Engineer: An aspartate sits on one of the target's helices, flanked by tyrosines and valines. The target is Flowering-promoting factor 1-like protein 2, from malvids, possibly just one domain of it, and the binder is an antibody Fv.

Target sequence: MSTRRSKVLVYLPTNQVISSYSVLEQILKGLGWERYSGVPDLLQYHKHSSNDLISLPRDFSRFNSVYMYDIVVKNPNVFHVRDM

Starting Fv: VH: QVQLKQSGPGLVQPGGSLSITCTVSGFSLSYYSVHWVRQSPGKGLEWLGVIWFKGKTNYNTPFTSRLSINKDNSKSQVFFKMNSLQSNDTAIYYCARGDSLLGNQLAYWGQGTLVTVSA VL: DIQMTQSPVILSVSPGERVSFSCRASQSINYRLHWYQQRTNGSPRLLIKYPLFLASGIPSRFSGSGSGTDFTLSINSVESEDIADYYCQQKSNNFYTFGAGTKLELK

The two are predicted to dock like this:
């Protein structure tokens, strides 16, 4: 049995669980992130004022906690990771 | 396969200049940053600077006056140049890829370039 | 600037023992902490990305914990191949900082 717990990404202002990339993208765009045309196998986002690049697997089923923590650190005080 | 290959070892006279070319394969410099880190017996790992995927640079404060990092995305090459070397600049110099997929860790490292500033 | 403090400077242990490495940041870095291993004559090797996640190919005897300012790397049962220097590293404000390292050696 896997010892890894399921985790979800939560958008703090609304306490909304990120249930799809459609939801996540809408929130990221509202935070100033834009799609970045980079690696074809990834969903990528950048900000004009930042050297950060958010890179996600195209299939949401592969969106695990390591990507969630990356989003948290790149958007201070906006998201948090919660156990299911 | 991700790879970073560095140009060969250097012997530099005091006051001289150091140039290292880091040739990358298995990824595009348009998507990833490349960092430079050196290692000496007295100081351990010391971050020197970065060229970001967009082409901007940041240098560690002690090196801002003598360090220049440039790249050519089409040649998959990053160019490290440091001027005014002294004996305490003797170290192994590394290029490393920043991993934008999984945060800002340095997942892939070059083989290192030993630089000796002659006495 | 954020300073990273690693302790102890040297860990001397016998094979099979559990060991822990400490890394402290001068201010909160949230989860922006990574651990590296460097064996003699080798390039640094990423062990732990964000304090919790093993990098690809890293044995399960390695683990990490912590958030904010205090972080720990642990080896559950030390093997001879684990003899190396261990570094923590953070990123903040487009700048990277390494700790001074902890040397792991066998008694």
């Amino acid at each position: 049995m896997s010892t890894r717990r399921s985790k979800v990404l939560v958008y703090l202002p609304t306490n909304q669980v990120i249930s799809s990339y459609s939801v996540l993208e809408q929130i990221l765009k509202g935070l100033g992130w834009e799609r970045y045309s980079g690696v074809p196998d990834l969903l990528q986002y950048h900000k004009h004022s930042s050297n950060d690049l958010i890179s996600l697997p195209r299939d949401f089923s592969r969106f695990n906690s390591v990507y969630m923590y990356d989003i948290v650190v790149k958007n201070p005080n906006v998201f948090h990771v919660r156990d299911m | 396969q991700v790879q970073l290959k560095q140009s060969g070892p250097g012997l530099v006279q005091p006051g001289g200049s150091l140039s290292i070319t880091c040739t990358v394969s298995g990824f595009s410099l348009s998507y990833y940053s490349v960092h430079w880190v050196r290692q000496s017996p007295g100081k351990g790992l010391e971050w020197l600077g970065v060229i970001w995927f967009k082409g901007k640079t940041n240098y560690n404060t002690p090196f801002t006056s003598r360090l220049s990092i440039n790249k050519d995305n089409s040649k998959s090459q990053v160019f490290f140049k440091m001027n005014s070397l002294q004996s305490n600049d003797t170290a192994i110099y590394y290029c490393a890829r920043g991993d934008s997929l999984l945060g800002n860790q340095l997942a892939y490292w070059g083989q290192g370039t030993l630089v000796t500033v002659s006495a | 600037d954020i300073q990273m403090t690693q302790s102890p400077v040297i860990l001397s242990v016998s094979p099979g023992e559990r060991v822990s490495f400490s890394c402290r940041a001068s201010q909160s870095i949230n989860y922006r902490l990574h651990w590296y291993q460097q064996r003699t004559n080798g390039s640094p090797r990423l062990l732990i990305k964000y304090p919790l996640f093993l990098a690809s190919g890293i044995p399960s005897r390695f683990s990490g914990s912590g958030s904010g300012t205090d972080f720990t790397l642990s080896i559950n049962s030390v093997e001879s191949e684990d003899i190396a220097d261990y570094y923590c590293q953070q990123k903040s404000n487009n700048f990277y900082t390494f700790g001074a390292g902890t040397k792991l050696e066998l008694k």

Analyst: That aspartate is Asp70, and the site runs from its helix across a short strand to the loops between Tyr36 and Pro57. H: and L: mark the binder's heavy and light chains, unprefixed residues are the target's, and numbering is sequential along each chain. All the structures are models, so every binding effect is a prediction, not a measurement.

Engineer: The first step is H:L101Y/L:Y96F. H:Leu101, in CDR-H3, rests against Leu42 and Ser55, while L:Tyr96 has no lasting contact. Does predicted affinity rise or fall?

Analyst: Neither, so the starting design remains the current lead. H:Tyr101 meets Leu42 and Tyr67, and L:Phe96 stays clear. Any benefit from the ring may be offset by losses nearby, including the H:Gly103 backbone hydrogen bond to Asp70.

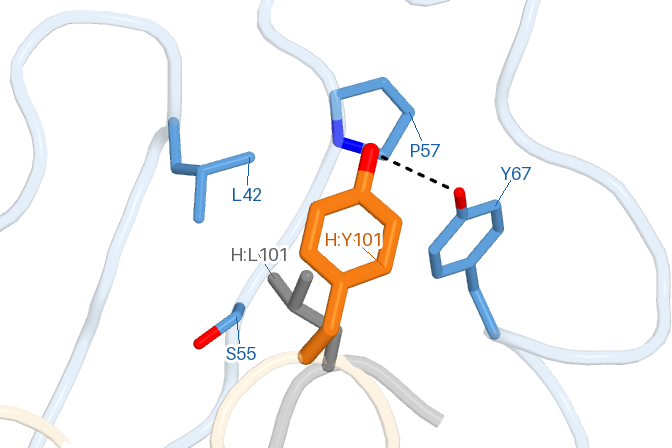
H:L101Y near Leu42, Ser55, Pro57 and Tyr67, with the old side chain gray, the new one orange and target residues blue. The close-ups each come from a single predicted structure, whose polar contacts are dashed; the text goes by what most predictions agree on, which may be fewer bonds.

Engineer: H:L101Y/H:G103N pairs that same swap with replacing the glycine bonded to Asp70. Does predicted binding go down?

Analyst: No, it goes up, and this becomes the current lead. H:Tyr101 now spreads over Leu42, Ser55, Leu56, Pro57 and Tyr67, a mostly nonpolar patch suited to a broad ring. H:Asn103 gives up the Asp70 bond and grazes Leu53 and Lys74. Since tyrosine brought no gain with its previous partner, the asparagine may help seat it.

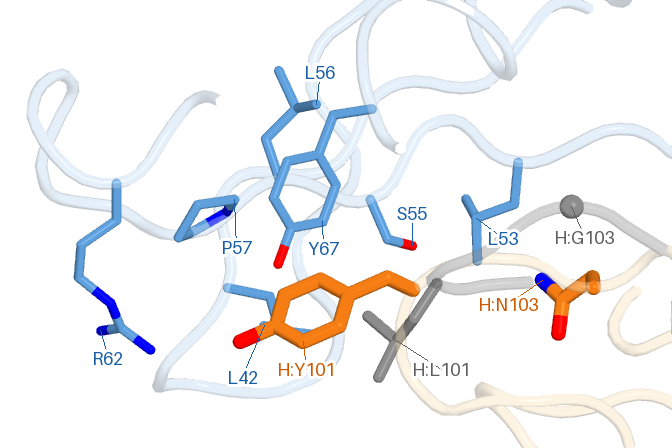
H:L101Y/H:G103N among Leu42, Leu53, Ser55, Leu56, Pro57 and Tyr67.

Engineer: In H:S28E/H:N58S, H:Ser28 has no regular partner and H:Asn58 only brushes Asn51. Is modelled binding preserved, improved or reduced?

Analyst: Improved, and both swaps carry forward. H:Glu28 stays off the target and H:Ser58 still only brushes Asn51, so the contacts don't explain the gain.

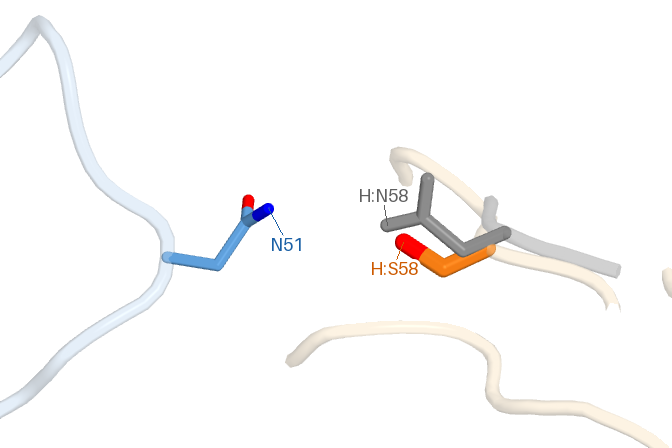
H:N58S beside Asn51.

Engineer: H:Y101G/H:N103G removes the ring covering Leu42, Leu56, Pro57 and Tyr67, and the asparagine near Leu53 and Lys74. Does the variant gain or lose predicted affinity?

Analyst: It loses, so the current lead stays. The backbone of H:Gly101 bonds to Lys74 and that of H:Gly103 to Asp70. Those bonds probably cannot repay the lost ring surface, and the glycines may loosen the loop.

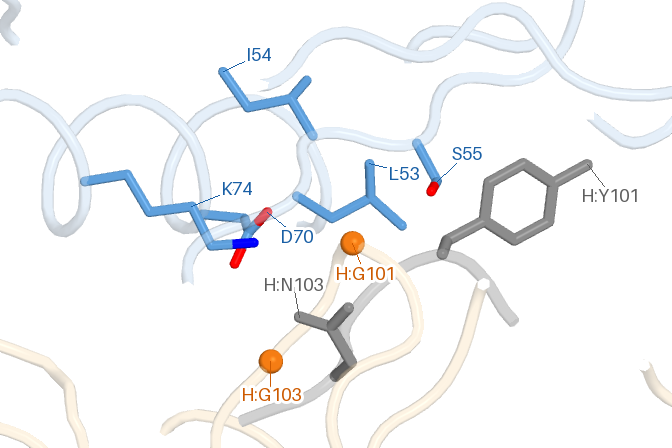
H:Y101G/H:N103G near Leu53, Ser55, Asp70 and Lys74, with the old binder overlaid on the new pose.

Engineer: Next is H:F53Q/H:S100A/L:Y31F/L:Y50L. H:Phe53 contacts Tyr36 and Leu53, H:Ser100 skims Leu42 and Ser55, and L:Tyr31 leans on Tyr69. L:Tyr50 lies against Asp70 and Val73, hydrogen bonding to the aspartate. Does expected binding drop?

Analyst: Yes, sharply, and the swaps are dropped. The model finds no reliable way to place the variant. Losing the H:Phe53 and L:Tyr50 rings, along with the hydroxyl available to Asp70, is a plausible cause, but no swap is isolated.

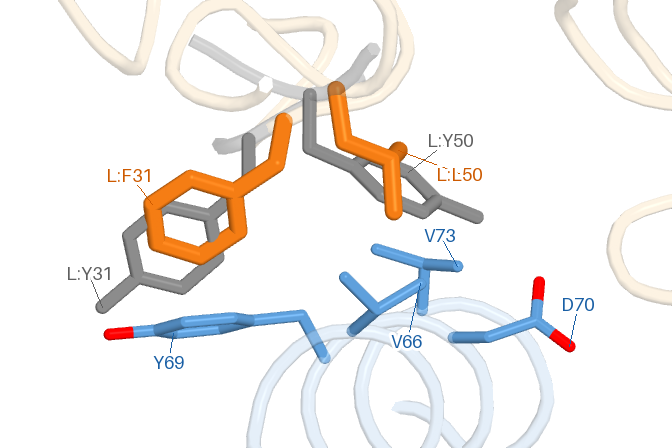
L:Y50L/L:Y31F near Val66, Tyr69, Asp70 and Val73.

Engineer: H:Y31E/L:Y50R replaces the CDR-H1 tyrosine lying over Gly38 and Val39, and the CDR-L2 tyrosine at Asp70 and Val73. Is predicted binding kept, improved or reduced?

Analyst: Greatly reduced, with no dependable pose, so the current lead holds. Arginine could in principle pair with Asp70, but both swaps put charge where a ring covered nonpolar surface, which may cost more.

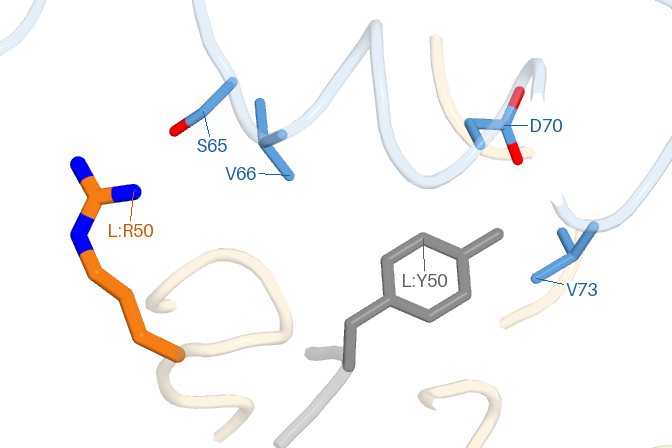
L:Y50R near Val66, Asp70 and Val73, with the variant overlaid on the earlier design's pose.

Engineer: Take H:Y32K/H:Y101R. H:Tyr32 touches Val39, and H:Tyr101 covers the patch around Leu42 and Pro57. Is that a computed gain or loss in affinity?

Analyst: A large loss, and neither swap stays. The complex has no trustworthy arrangement to inspect. These nonpolar surfaces probably offer little compensation for stripping water from a lysine or arginine.

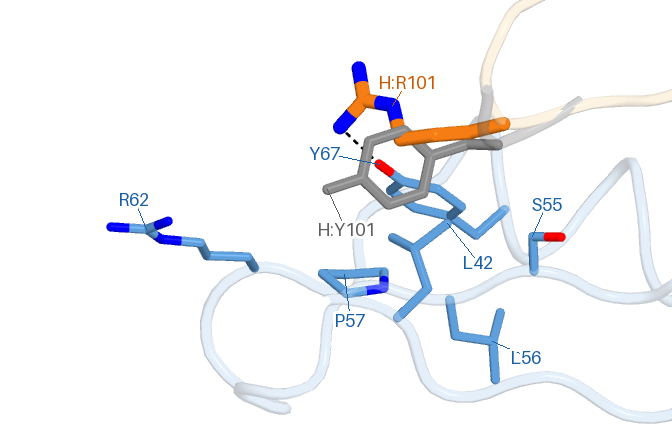
H:Y101R near Leu42, Leu56, Pro57, Arg62 and Tyr67.

Engineer: In L:R32Y/L:L52I, L:Arg32 lies along Val73 and hydrogen bonds to its backbone, while L:Leu52 grazes Tyr69. Does modelled binding go down?

Analyst: Yes, it drops, leaving the current lead in place. L:Tyr32 keeps the Val73 contact without the bond, and L:Ile52 has no consistent partner. Arginine's combination of a long nonpolar stem and a donor tip may be what's missing.

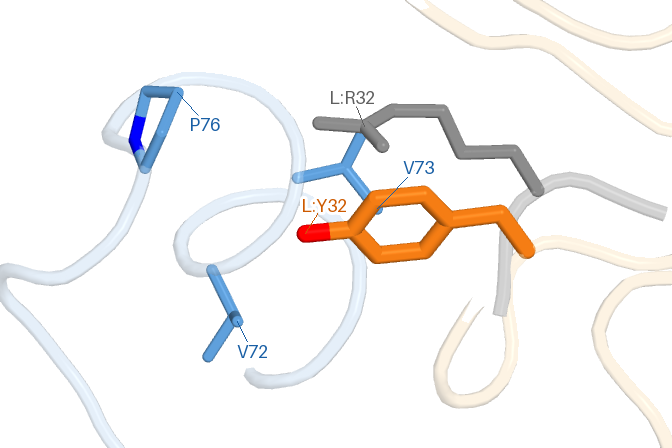
L:R32Y beside Val72, Val73 and Pro76.

Engineer: H:L102E/L:R32V changes the leucine resting against Asp70 and that same arginine at Val73. Is expected binding preserved, improved or reduced?

Analyst: Heavily reduced, so both are discarded. H:Glu102 sits against Val66 and Asp70, and L:Val32 touches Val73 without bonding. The salt bridge from L:Lys91 to Asp52 also goes. Adding an acid while removing a base likely suits this acidic region poorly.

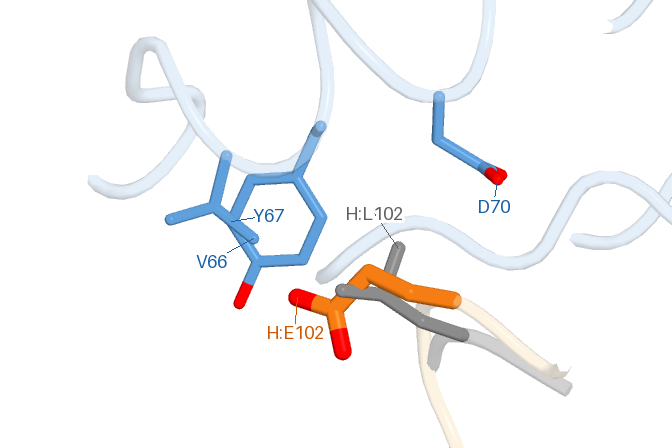
H:L102E beside Val66, Tyr67 and Asp70.

Engineer: H:S100L/H:Y101L replaces the serine skimming Leu42 and Ser55 and the ring reaching Leu56, Pro57 and Tyr67. Does it gain or lose predicted affinity?

Analyst: It loses, and the current lead is unchanged. H:Leu100 makes only glancing contact with Leu53 and Ser55, and H:Leu101 reaches just Leu42 and Ser55. Being nonpolar seems insufficient without the ring's reach.

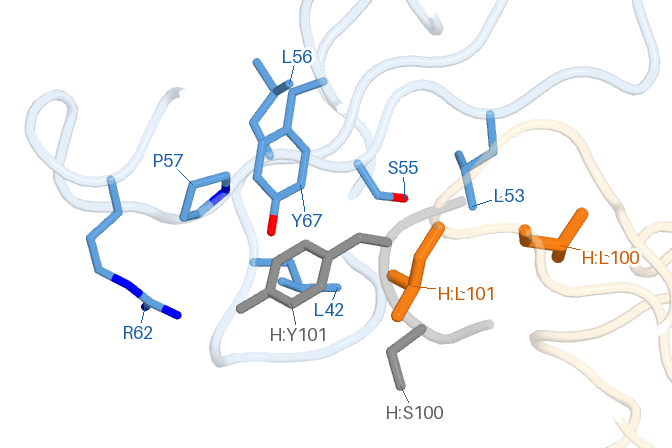
H:S100L/H:Y101L near Leu42, Leu53, Ser55, Pro57 and Tyr67.

Engineer: Now H:K54W/L:F53L. H:Lys54 lies against His46 and hydrogen bonds to it and to the Lys47 backbone. L:Phe53 covers Ser65, Val66 and Tyr69. Does computed binding fall?

Analyst: Yes, steeply, with no credible pose, so neither is kept. Tryptophan is unlikely to reproduce lysine's flexible bonding to the loop, and leucine offers the helix less surface. Either could be responsible.

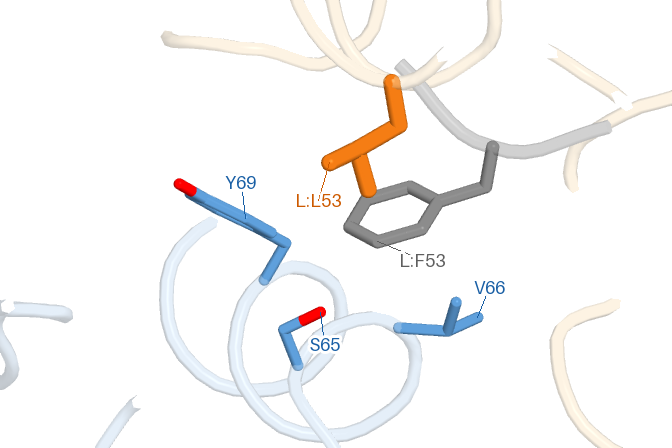
L:F53L beside Ser65, Val66 and Tyr69.

Engineer: In L:Y31W/L:R32H, the tyrosine leans on Tyr69 and the arginine contacts Val73 and bonds to its backbone. Is predicted binding preserved, improved or reduced?

Analyst: Reduced, so the current lead stands. L:Trp31 extends across Tyr69, Val72 and Val73, but L:His32 meets Val73 without the bond. The extra surface apparently doesn't compensate for the arginine, though the tryptophan could carry its own cost.

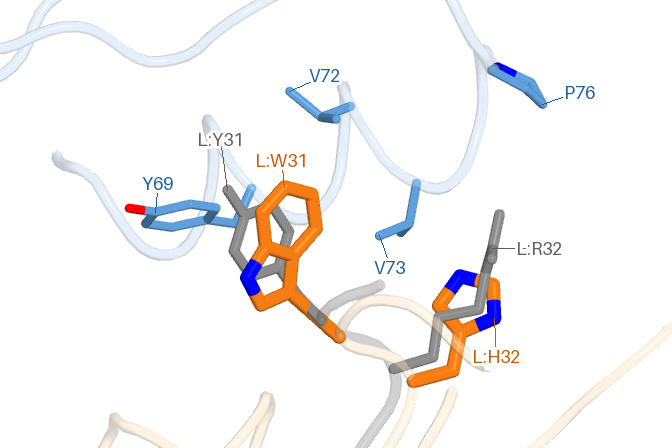
L:Y31W/L:R32H near Tyr69, Val72 and Val73.

Engineer: For H:K56N/H:N104D, H:Lys56 brushes His48 and Asn51, and H:Asn104 hydrogen bonds to Asp70. Does modelled affinity rise or fall?

Analyst: It rises, making this the current lead. H:Asn56 hydrogen bonds to Asn51, a natural pairing of amides and a possible source of the gain. H:Asp104 trades its bond for a like charge near Asp70, which should be unfavorable, so the pair's gain doesn't show that the acid helps.

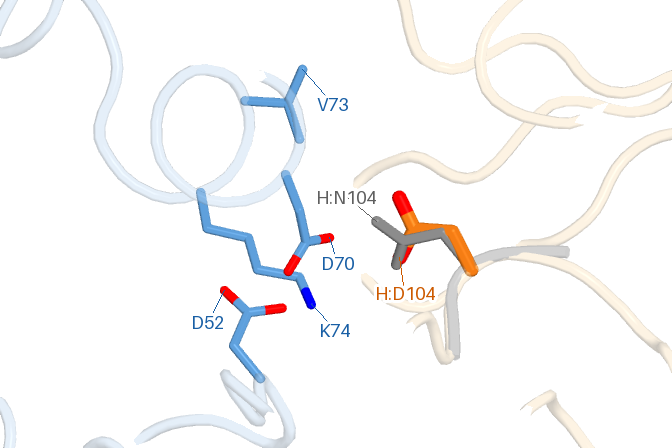
H:N104D near Asp52, Asp70 and Lys74.

Engineer: Then L:R32M/L:Y50W. In this lead L:Arg32 simply rests against Val73, while L:Tyr50 contacts Val73 and bonds to Asp70. Does expected binding go down?

Analyst: Yes, a long way, and both swaps are set aside. L:Met32 stays on Val73, but L:Trp50 shifts to Tyr69 and leaves Asp70. H:Asn103 also loses the bonds it makes in this lead to Lys74 and the Leu53 backbone. The bulkier ring, lacking a hydroxyl, may disturb the fit.

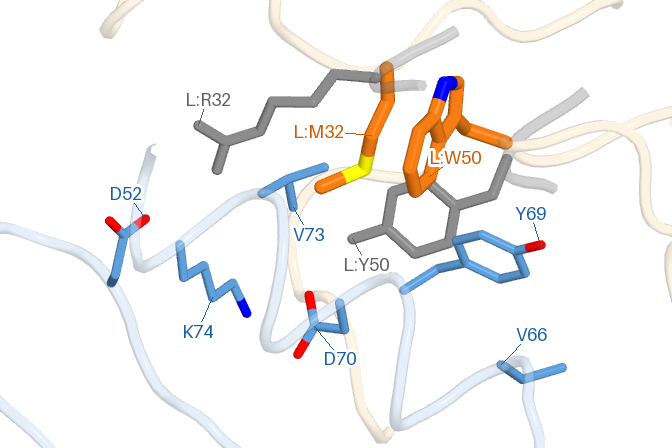
L:Y50W/L:R32M near Asp52, Tyr69, Asp70 and Val73.

Engineer: H:Y31S/H:Y101L shrinks the ring on Gly38 and Val39 and the one on Leu42, Leu56, Pro57 and Tyr67. Is computed binding preserved, improved or reduced?

Analyst: Much reduced, so the current lead remains. H:Ser31 keeps only Gly38, H:Leu101 retreats to Leu42 and Ser55, and H:Asn103 again loses its bonds. H:Phe53 picks up Asn51 and Asp52, but that seems a poor exchange for the lost aromatic cover.

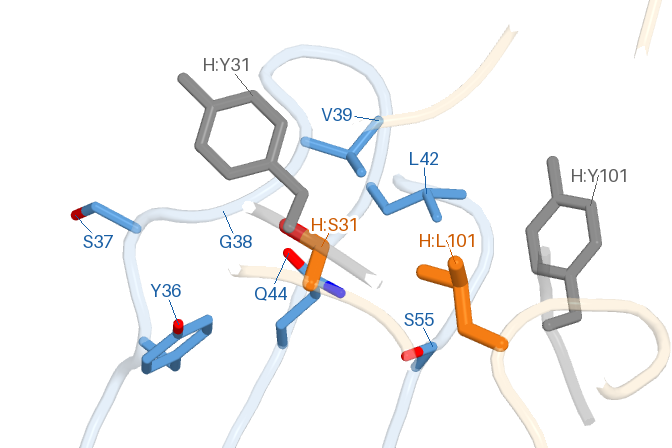
H:Y31S/H:Y101L near Gly38, Val39, Leu42 and Ser55.

Engineer: Consider H:G98T/H:S100D/L:P51A/L:S92D. H:Ser100 skims Leu42 and Ser55, and the others have no lasting target contact. Does the variant gain or lose predicted affinity?

Analyst: It gains, and all the swaps carry forward. H:Asp100 grazes Leu42 and the rest stay off the target. L:Arg32 recovers its bond to the Val73 backbone, while H:Asn103 loses its bond to Leu53. The effect may be indirect, through loop shape, but the contacts don't settle it.

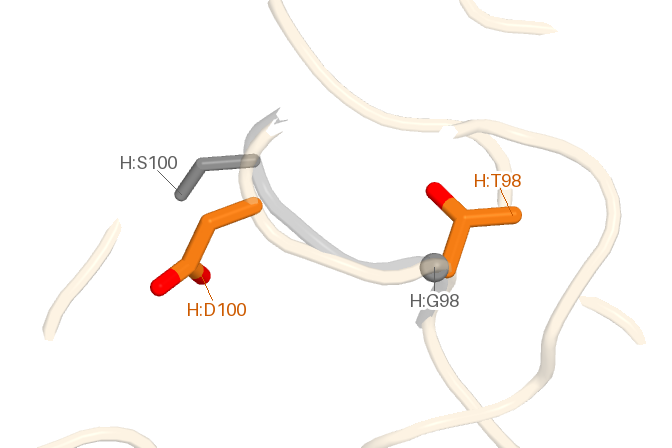
H:S100D/H:G98T, with no target residue close enough to draw.

Engineer: Which design is best overall?

Analyst: That last one, with a confidently modelled interface and predicted binding far better than the start. It carries H:S28E/H:K56N/H:N58S/H:G98T/H:S100D/H:L101Y/H:G103N/H:N104D and L:P51A/L:S92D.

Final Fv: VH: QVQLKQSGPGLVQPGGSLSITCTVSGFELSYYSVHWVRQSPGKGLEWLGVIWFKGNTSYNTPFTSRLSINKDNSKSQVFFKMNSLQSNDTAIYYCARTDDYLNDQLAYWGQGTLVTVSA VL: DIQMTQSPVILSVSPGERVSFSCRASQSINYRLHWYQQRTNGSPRLLIKYALFLASGIPSRFSGSGSGTDFTLSINSVESEDIADYYCQQKDNNFYTFGAGTKLELK

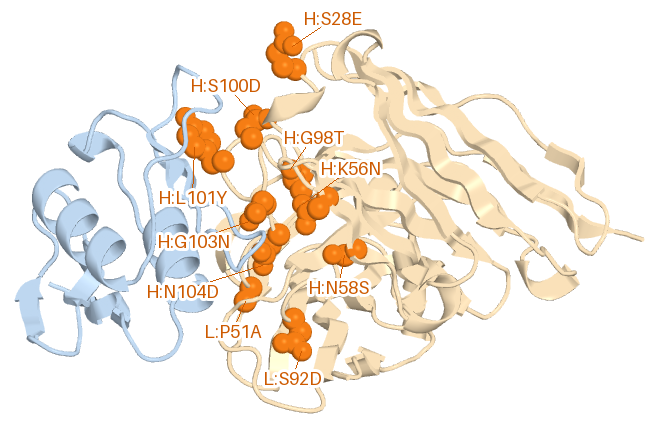
The whole final complex, with the target pale blue, the binder pale orange and side chains that differ from the start as orange spheres.

Engineer: So what does this target want from a binder?

Analyst: The predictions favor aromatic rings over its nonpolar patches. H:Tyr101 spans Leu42, Leu56, Pro57 and Tyr67, H:Tyr31 and H:Tyr32 cover Val39, and H:Phe53 meets Tyr36 and Leu53. On the helix, L:Tyr31 and L:Phe53 contact Tyr69, while L:Tyr50 both touches Val73 and bonds to Asp70.

The polar groups are met by hydrogen bond donors. L:Arg32 and L:Lys91 form salt bridges with Asp52, the arginine also holding Val73. H:Lys54 bonds to the Lys47 and Ser50 backbone, H:Asn56 to Asn51, and H:Asn103 to Lys74.

The predictions disfavor shrinking those rings or exchanging them for charges, replacing L:Tyr50 or L:Arg32, and putting an acid in place of H:Leu102 against Asp70. H:Asp104 is tolerated, though it ends up near the like-charged Asp52. Because the swaps always come in groups, each single-position preference is an inference.